Engineer: The target is Protein S100 from Gouania willdenowi: MCDPCQGISETTLAIGLLYKVFHQYAASDDDKEHLSKSEVKTLLTSEIPCLFKDQNDAADQIFSDLDQNGDQKLDFPEFMTLVASLGVIFHEIFHEIEENHNENNEH

The starting nanobody, numbered sequentially rather than by an antibody scheme, is: QVQLQESGGGLVQAGGSLRLSCAASGNKLSLLNMGWYRQAPGKEREFVAAIMIIGITRYADSVKGRFTISRDNAKNTVYLQMNSLKPEDTAVYYCASGWGYYWGQGTQVTVSS

Co-folded model of the target and the binder:
């Protein structure tokens, strides 16, 4: 049976990149399967500066929102919930950018 | 900064229905998770329901099947539809974001027998 991901789609690539980013930042301490509060904050400010530059309070609150079991760490499912939640915000941003682009292209 | 404004409270007979609304404004990063808490006189504030911006919901056991939380992300508004109301549902209902980092001023719900 061939590789079921042969001819990798953009969606599969995006998911793989999110997996890679999660583990890249989780590897900065002993617990490579979880993100600490500081690792989440570093991830958000480094990877998503358009939302999180100068937004330290929001990043702290987001960690608290996602850490529902109170263990001060985020696992990969919780990280993916964050990504989906931010996707709603980015959907609005991308829609506005595309509306502005269409207006500029009309004569 | 986040501002939360509840509305829709009032007096209703047992078995009746009421719909609460919470209009939110401010930093959308602080509004990813929103919910409702309630406090009866002489009791501690308790969790009622929460909804994430992606639509995932949670309910306290005491309200499951009777209450429904929903949100309209375009309006930044969260709703609590309360059906089959009981006198023990009488409380001040608070809209909250960030697991209680921000609170509204509350709206009174009174269920008469």
């Amino acid at each position: 049976m061939c590789d079921p991901c042969q001819g990798i789609s953009e969606t599969t690539l995006a998911i793989g990149l999110l997996y890679k980013v999660f583990h890249q930042y989780a590897a900065s301490d002993d617990d490579k399967e979880h993100l600490s509060k500081s690792e989440v904050k570093t991830l958000l400010t480094s990877e998503i500066p358009c939302l999180f530059k100068d937004q330290n309070d929001a990043a702290d609150q987001i960690f608290s929102d996602l850490d529902q079991n109170g263990d001060q760490k985020l696992d990969f499912p919780e990280f993916m919930t964050l990504v989906a939640s931010l996707g709603v915000i980015f959907h609005e941003i991308f829609h506005e950018i595309e509306e502005n682009h269409n207006e500029n292209n009309e004569h | 900064q986040v501002q939360l404004q509840e509305s829709g409270g009032g007096l209703v007979q047992a078995g009746g229905s009421l719909r609460l609304s919470c209009a939110a404004s401010g930093n959308k990063l602080s509004l990813l998770n929103m919910g409702w808490y309630r406090q009866a006189p002489g009791k501690e504030r308790e969790f009622v329901a929460a909804i994430m911006i992606i639509g995932i919901t949670r309910y306290a056991d005491s309200v499951k099947g009777r209450f429904t939380i929903s949100r309209d992300n375009a309006k930044n508004t969260v709703y609590l539809q309360m059906n089959s109301l009981k006198p023990e549902d009488t409380a001040v209902y608070y809209c909250a974001s960030g697991w209680g980092y921000y609170w509204g001023q509350g709206t009174q719900v009174t269920v008469s027998s």

Analyst: All structures and effects here are predicted, and none comes from measurement.

Engineer: Where does the binder's N33→K mutant land relative to the starting design?

Analyst: Above it in predicted binding, so it becomes the current lead. N33, in CDR1, rests against the target's D65. Lysine keeps that contact and adds a hydrogen bond to the D65 backbone, and its positive charge plausibly suits the acidic neighbor. The gain comes even though the binder's M52 and W99 lose their packing on target T81 and D65, respectively.

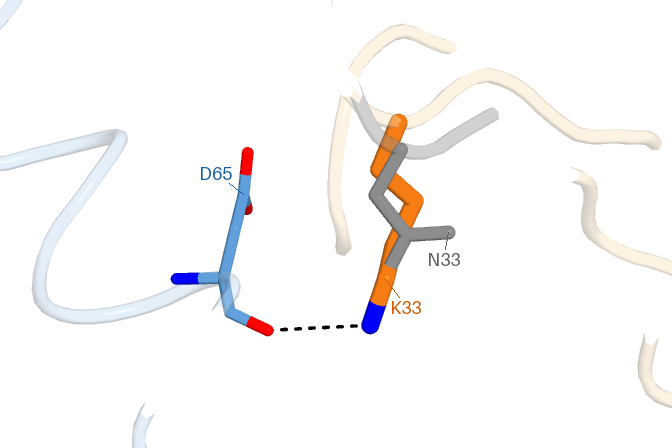
N33→K beside target D65, with the old side chain gray, the new one orange and target residues blue. The close-ups each come from a single predicted structure, whose polar contacts are dashed; only those that persist from model to model count as bonds in the text.

Engineer: Should I expect K28→L with L29→M to leave binding intact, or change it?

Analyst: Expect a change, much for the worse, with no reliable bound structure. In CDR1, K28 forms a salt bridge with target E92, which leucine cannot make. L29 nestles among target L51, F52, Q55, A58 and I62, a largely hydrophobic patch that flexible methionine may fill differently. Either substitution could be responsible.

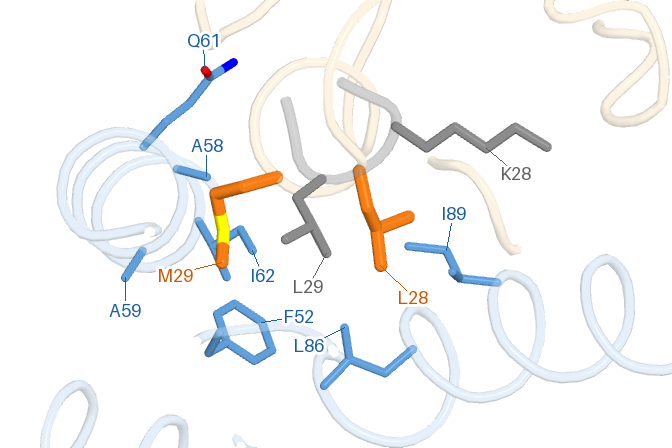
K28→L and L29→M laid onto the earlier pose, near target F52, A58, I62 and I89.

Engineer: Give me a call on L32→M with I54→F: keep, cut, or indifferent?

Analyst: Cut; predicted binding worsens sharply, and the placement becomes uncertain. The lead's L32 touches target I62 and I89, while I54, in CDR2, lies against target A84 and S85. Both replacements stay hydrophobic, so shape is the likelier problem, perhaps a ring too bulky for that helix surface.

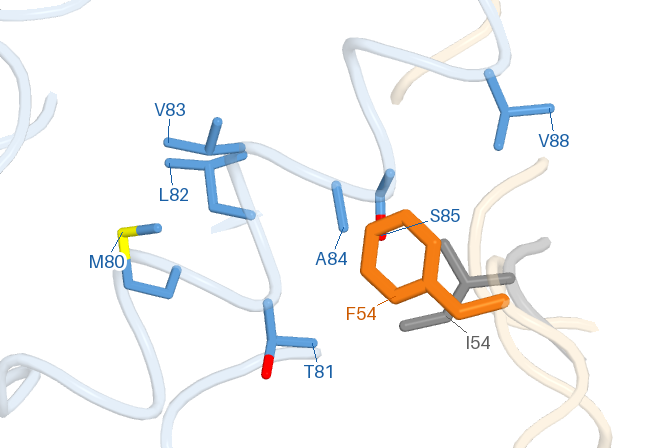
I54→F laid onto the earlier pose, near target T81, A84, S85 and V88.

Engineer: What happens when the binder carries S30→E, I54→L and Y102→W?

Analyst: Predicted binding deteriorates badly, leaving no trustworthy complex. The lead's S30 hydrogen-bonds to target Q61, and glutamate would bring negative charge near target D57. Leucine shifts the branching that meets target A84 and S85, while tryptophan enlarges a CDR3 residue that only grazes Q61. Their effects can't be separated.

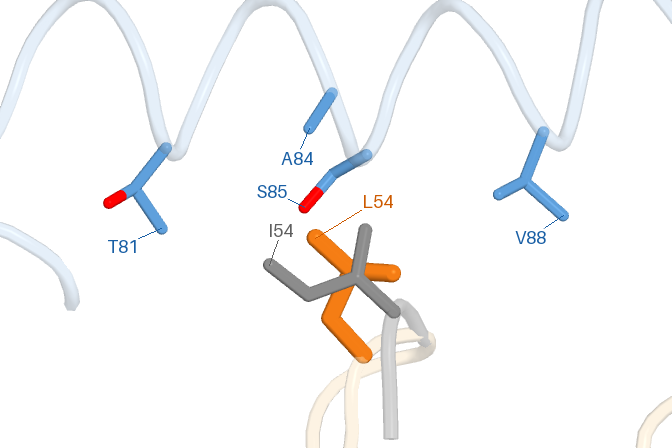
I54→L with target T81, A84, S85 and V88.

Engineer: Which direction does affinity move with K33→L, I53→M and Y102→K?

Analyst: Steeply downward in the prediction, with no clear binding position. Leucine removes the binder's positive charge beside target D65, and methionine replaces the branched CDR2 side chain lying on target S85 and V88. Both are plausible costs. The binder's Y102 has little contact to lose, though that doesn't clear it.

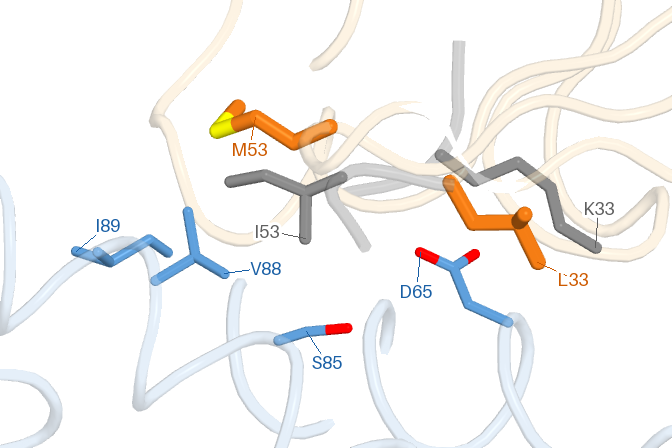
I53→M and K33→L with target D65, S85, V88 and I89.

Engineer: Is the mutant with L32→P, S97→G and Y101→I an upgrade or a downgrade?

Analyst: A large predicted downgrade, without a dependable pose. Proline could distort CDR1 where it meets target I62 and I89. In CDR3, glycine lacks the hydroxyl S97 can offer target Q61, and isoleucine replaces a tyrosine that leans on Q61 and hydrogen-bonds to target S64.

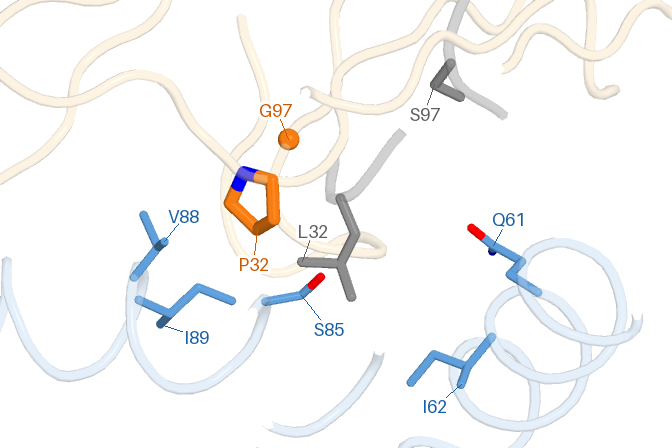
L32→P and S97→G with target Q61, I62, S85 and I89.

Engineer: Where does K28→R land relative to the current lead?

Analyst: On par in predicted binding, so the lead keeps lysine. Arginine preserves the salt bridge to target E92, adds one to E96 and lies against I89. The binder's W99 also picks up target S64. These extra contacts bring no clear benefit.

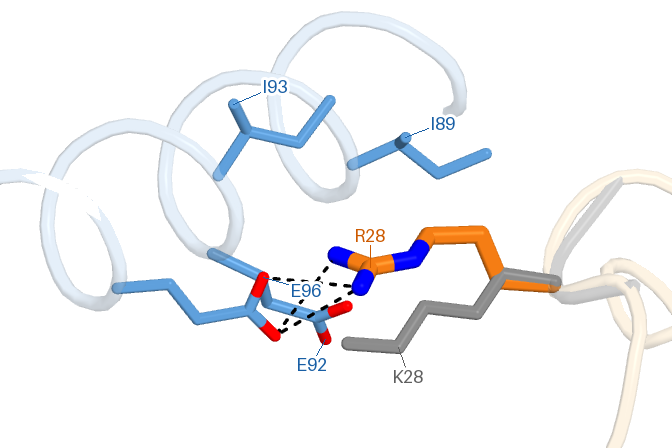
K28→R with target I89, E92, I93 and E96.

Engineer: Should I expect L32→F, I54→V and Y101→D to leave binding intact, or change it?

Analyst: Expect it to become much worse, with the pose unresolved. Phenylalanine may crowd target I62 and I89, while valine trims the side chain facing target A84 and S85. Aspartate replaces the binder's ring at target Q61 and S64 with a negative charge, possibly unwelcome near D65. No single culprit is established.

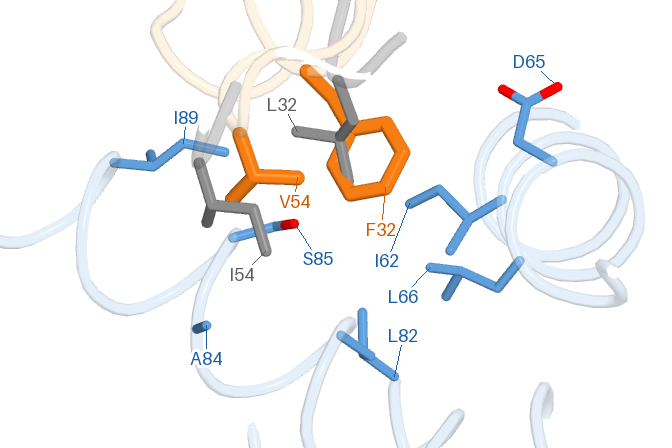
L32→F and I54→V with target I62, A84, S85 and I89.

Engineer: What's your call on N27→E, L29→W and M52→F?

Analyst: Cut; predicted binding is far poorer, and no convincing complex emerges. The lead's N27 hydrogen-bonds to Q55 in a target loop, and its M52 only brushes target L66, T81 and S85. I suspect tryptophan overfills the patch around target F52 and I62, but the other substitutions may contribute.

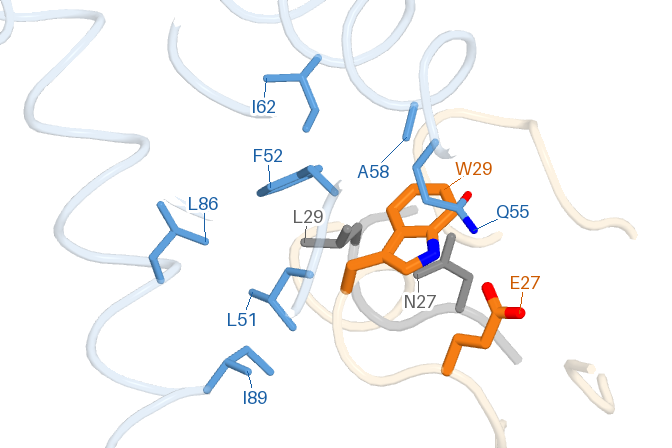
L29→W and N27→E with target L51, F52, Q55, A58 and I62.

Engineer: What happens to binding with S30→Y?

Analyst: It is predicted to improve, and this becomes the current lead. Serine's hydrogen bonding to target Q61 disappears, but tyrosine spreads across target D57, A58 and Q61 and hydrogen-bonds to the A58 backbone. Covering more of that helix apparently outweighs the loss.

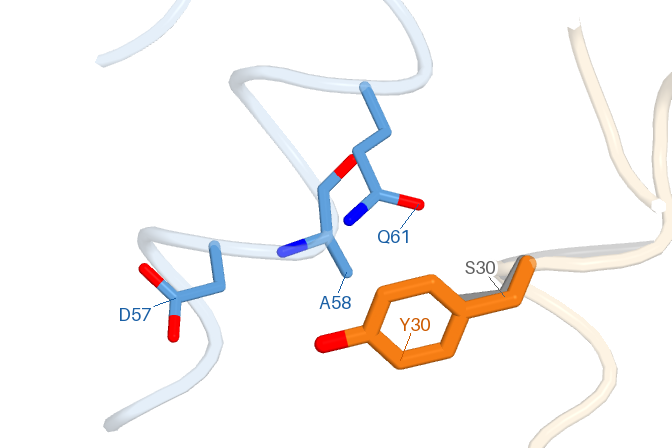
S30→Y with target D57, A58 and Q61.

Engineer: With Y30 in place, which way does affinity move with K28→R?

Analyst: Essentially nowhere in the prediction, so the lead stands. Arginine swaps the salt bridge with target E92 for one with E96 and touches I89, while the binder's L32 gains contact with target S85. Either positive side chain seems to serve this acidic stretch.

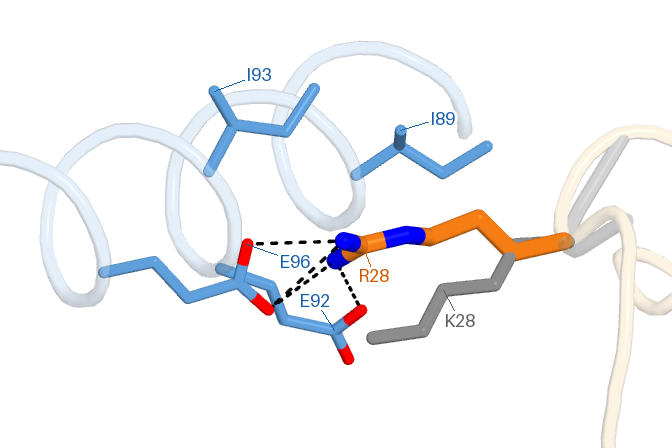
K28→R near target I89, E92, I93 and E96.

Engineer: Is I53→T an upgrade or a downgrade?

Analyst: A predicted downgrade. Threonine keeps the contact with target V88 but loses S85. The binder's neighboring I54 also comes off S85, although its L32 gains that contact. The smaller, more polar side chain probably covers this helix less well.

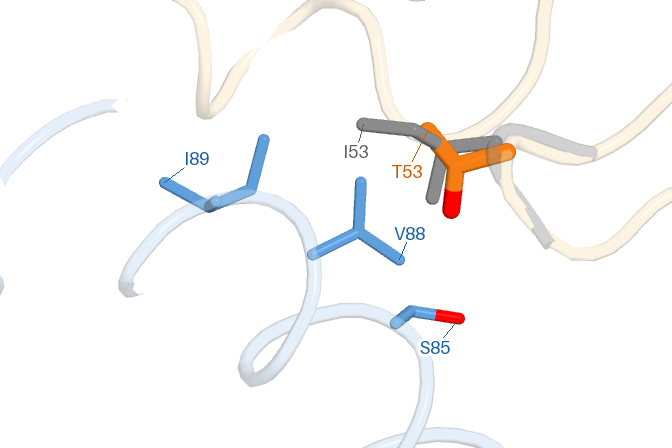
I53→T with target S85, V88 and I89.

Engineer: Where does the combination of K28→R, G98→S and W99→H land?

Analyst: Above the current lead in predicted binding, and all three are carried forward. In CDR3, G98 hardly reaches target D65, whereas serine hydrogen-bonds to it. Histidine trades tryptophan's bond to the target's S64 backbone for packing on S64 and hydrogen bonds to Q61 and D65. Arginine again reaches target I89 and E96, and binder L32 meets S85. Since K28→R alone is neutral, the CDR3 pair is the likelier source, though neither member is isolated.

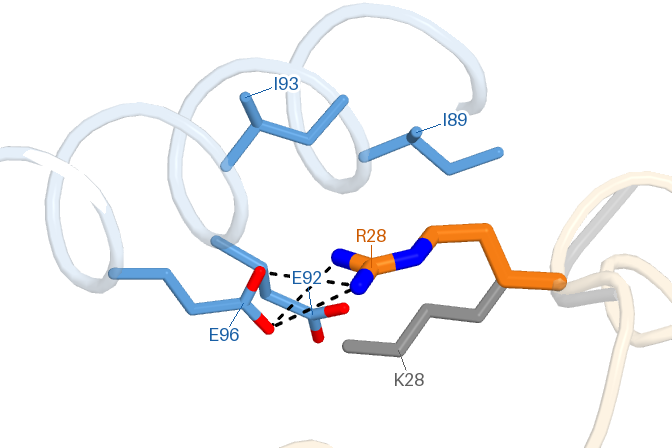
K28→R beside target I89, E92, I93 and E96.

Engineer: Should I expect L32→I with I54→V to leave binding intact, or change it?

Analyst: Expect a change for the better, making this the current lead. The partners stay the same: target I62, S85 and I89 for I32, and target A84 and S85 for V54. Elsewhere, the binder's S98 settles against target Q61, and its H99 against D65. Subtle reshaping may seat the loops better, but neither substitution earns sole credit. Valine evidently can work here, despite appearing in a poor mutant earlier.

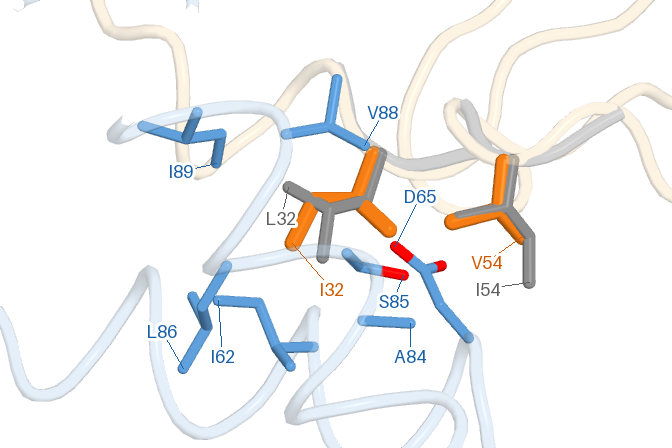
L32→I and I54→V with target I62, A84, S85 and I89.

Engineer: Give me a call on R28→S, V54→T and Y101→G.

Analyst: Cut; predicted binding drops heavily. Serine gives up the lead's salt bridges to target E92 and E96 and scarcely reaches I89. Threonine retains target A84 but loses S85, and glycine leaves target Q61 with only a glancing contact. The binder's L29 and H99 also lose packing on target Q55 and D65, respectively. The interface thins in several places at once.

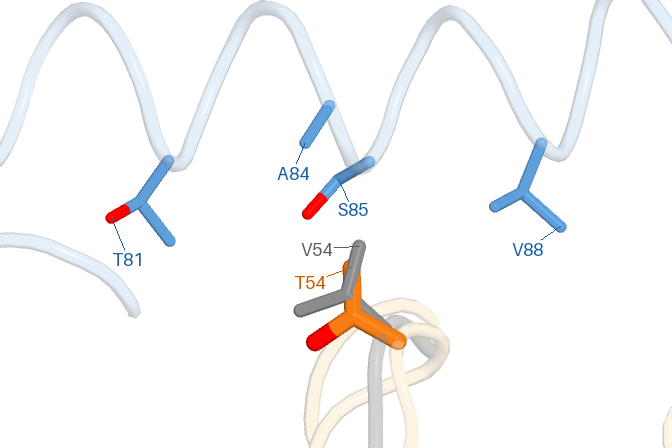
V54→T with target T81, A84, S85 and V88.

Engineer: What happens if the binder goes back to asparagine with K33→N?

Analyst: Binding is predicted to deteriorate. Both side chains touch target D65, and lysine's earlier backbone hydrogen bond is already absent in this lead. The visible loss is the binder's H99 packing on target S64. The contacts explain little, but losing positive charge beside D65 would fit both this result and the gain from N33→K.

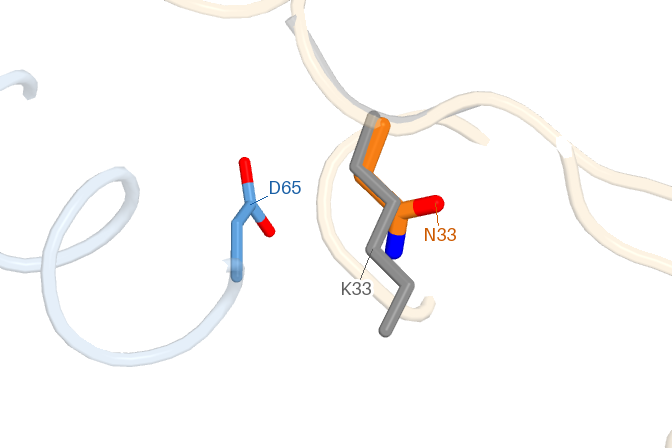
K33→N with target D65.

Engineer: Which direction does affinity move with K33→P?

Analyst: Far downward in the prediction, and the binder has no reliable placement. Proline removes the charge beside target D65, as asparagine does, but also restricts the backbone and lacks its amide hydrogen. Disturbing the end of CDR1 could explain the larger loss.

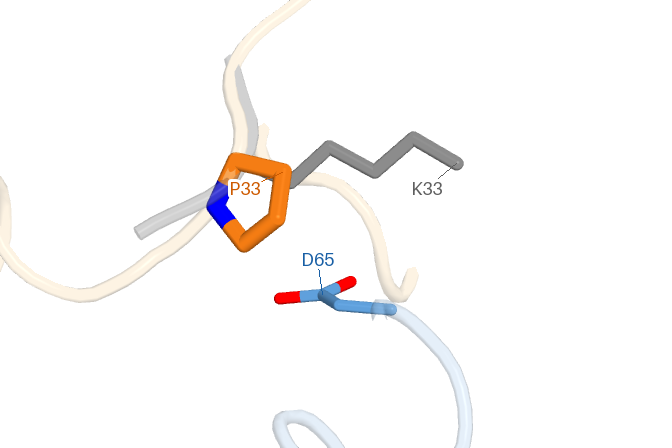
K33→P laid onto the earlier pose, beside target D65.

Engineer: Is I53→V with V54→F and S98→Y an upgrade or a downgrade?

Analyst: A severe predicted downgrade, with no credible bound arrangement. Valine shortens the side chain covering target S85 and V88, and phenylalanine adds bulk against target A84 and S85. Tyrosine puts a large ring where serine touches target Q61 and hydrogen-bonds to D65. Crowding is plausible but unproven.

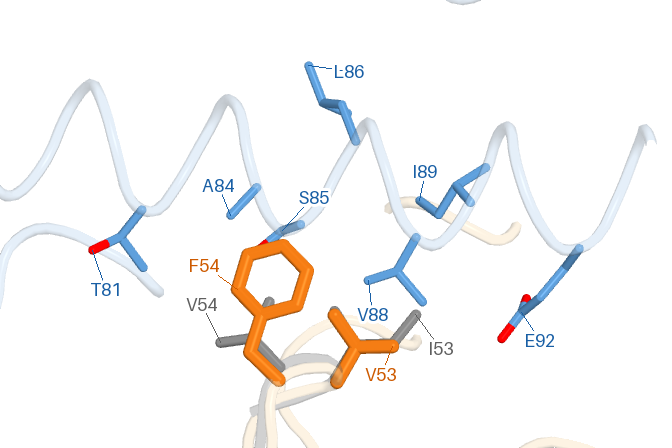
V54→F and I53→V laid onto the earlier pose, near target A84, S85, V88 and I89.

Engineer: Which design comes out best overall?

Analyst: The one carrying K28→R, S30→Y, L32→I, N33→K, I54→V, G98→S and W99→H. Its predicted binding is far better than the starting design's, and its interface is modelled with confidence.

Its sequence is: QVQLQESGGGLVQAGGSLRLSCAASGNRLYLIKMGWYRQAPGKEREFVAAIMIVGITRYADSVKGRFTISRDNAKNTVYLQMNSLKPEDTAVYYCASSHGYYWGQGTQVTVSS

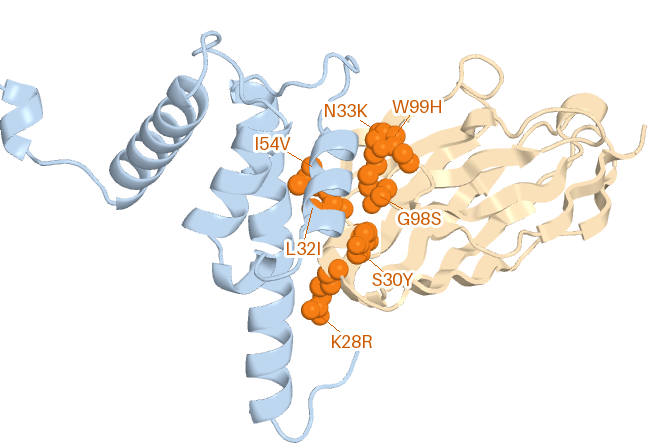
The final complex, with the target pale blue, the binder pale orange and side chains that differ from the start as orange spheres.

Engineer: What does this target want from a binder?

Analyst: The predictions favor aliphatic side chains on its helices: binder L29 against target F52, A58 and I62; I32 against I62, S85 and I89; I53 against S85 and V88; and V54 against A84 and S85. Binder position 30 benefits from a tyrosine lying across target D57, A58 and Q61.

Around those contacts, they favor partners for the target's acidic and polar residues. Binder position 28 takes lysine or arginine near target E92 and E96, and position 33 prefers lysine beside D65. The binder's S98 and H99 hydrogen-bond to D65, its N27 bonds to target Q55, and its Y101 rests on Q61.

The clearest things to avoid in the binder are asparagine or proline at 33 and threonine at 53. The predictions also argue against aromatic rings at 29, 32, 54 or 98, removing the charge at 28, and replacing Y101, though that evidence comes only from combined substitutions.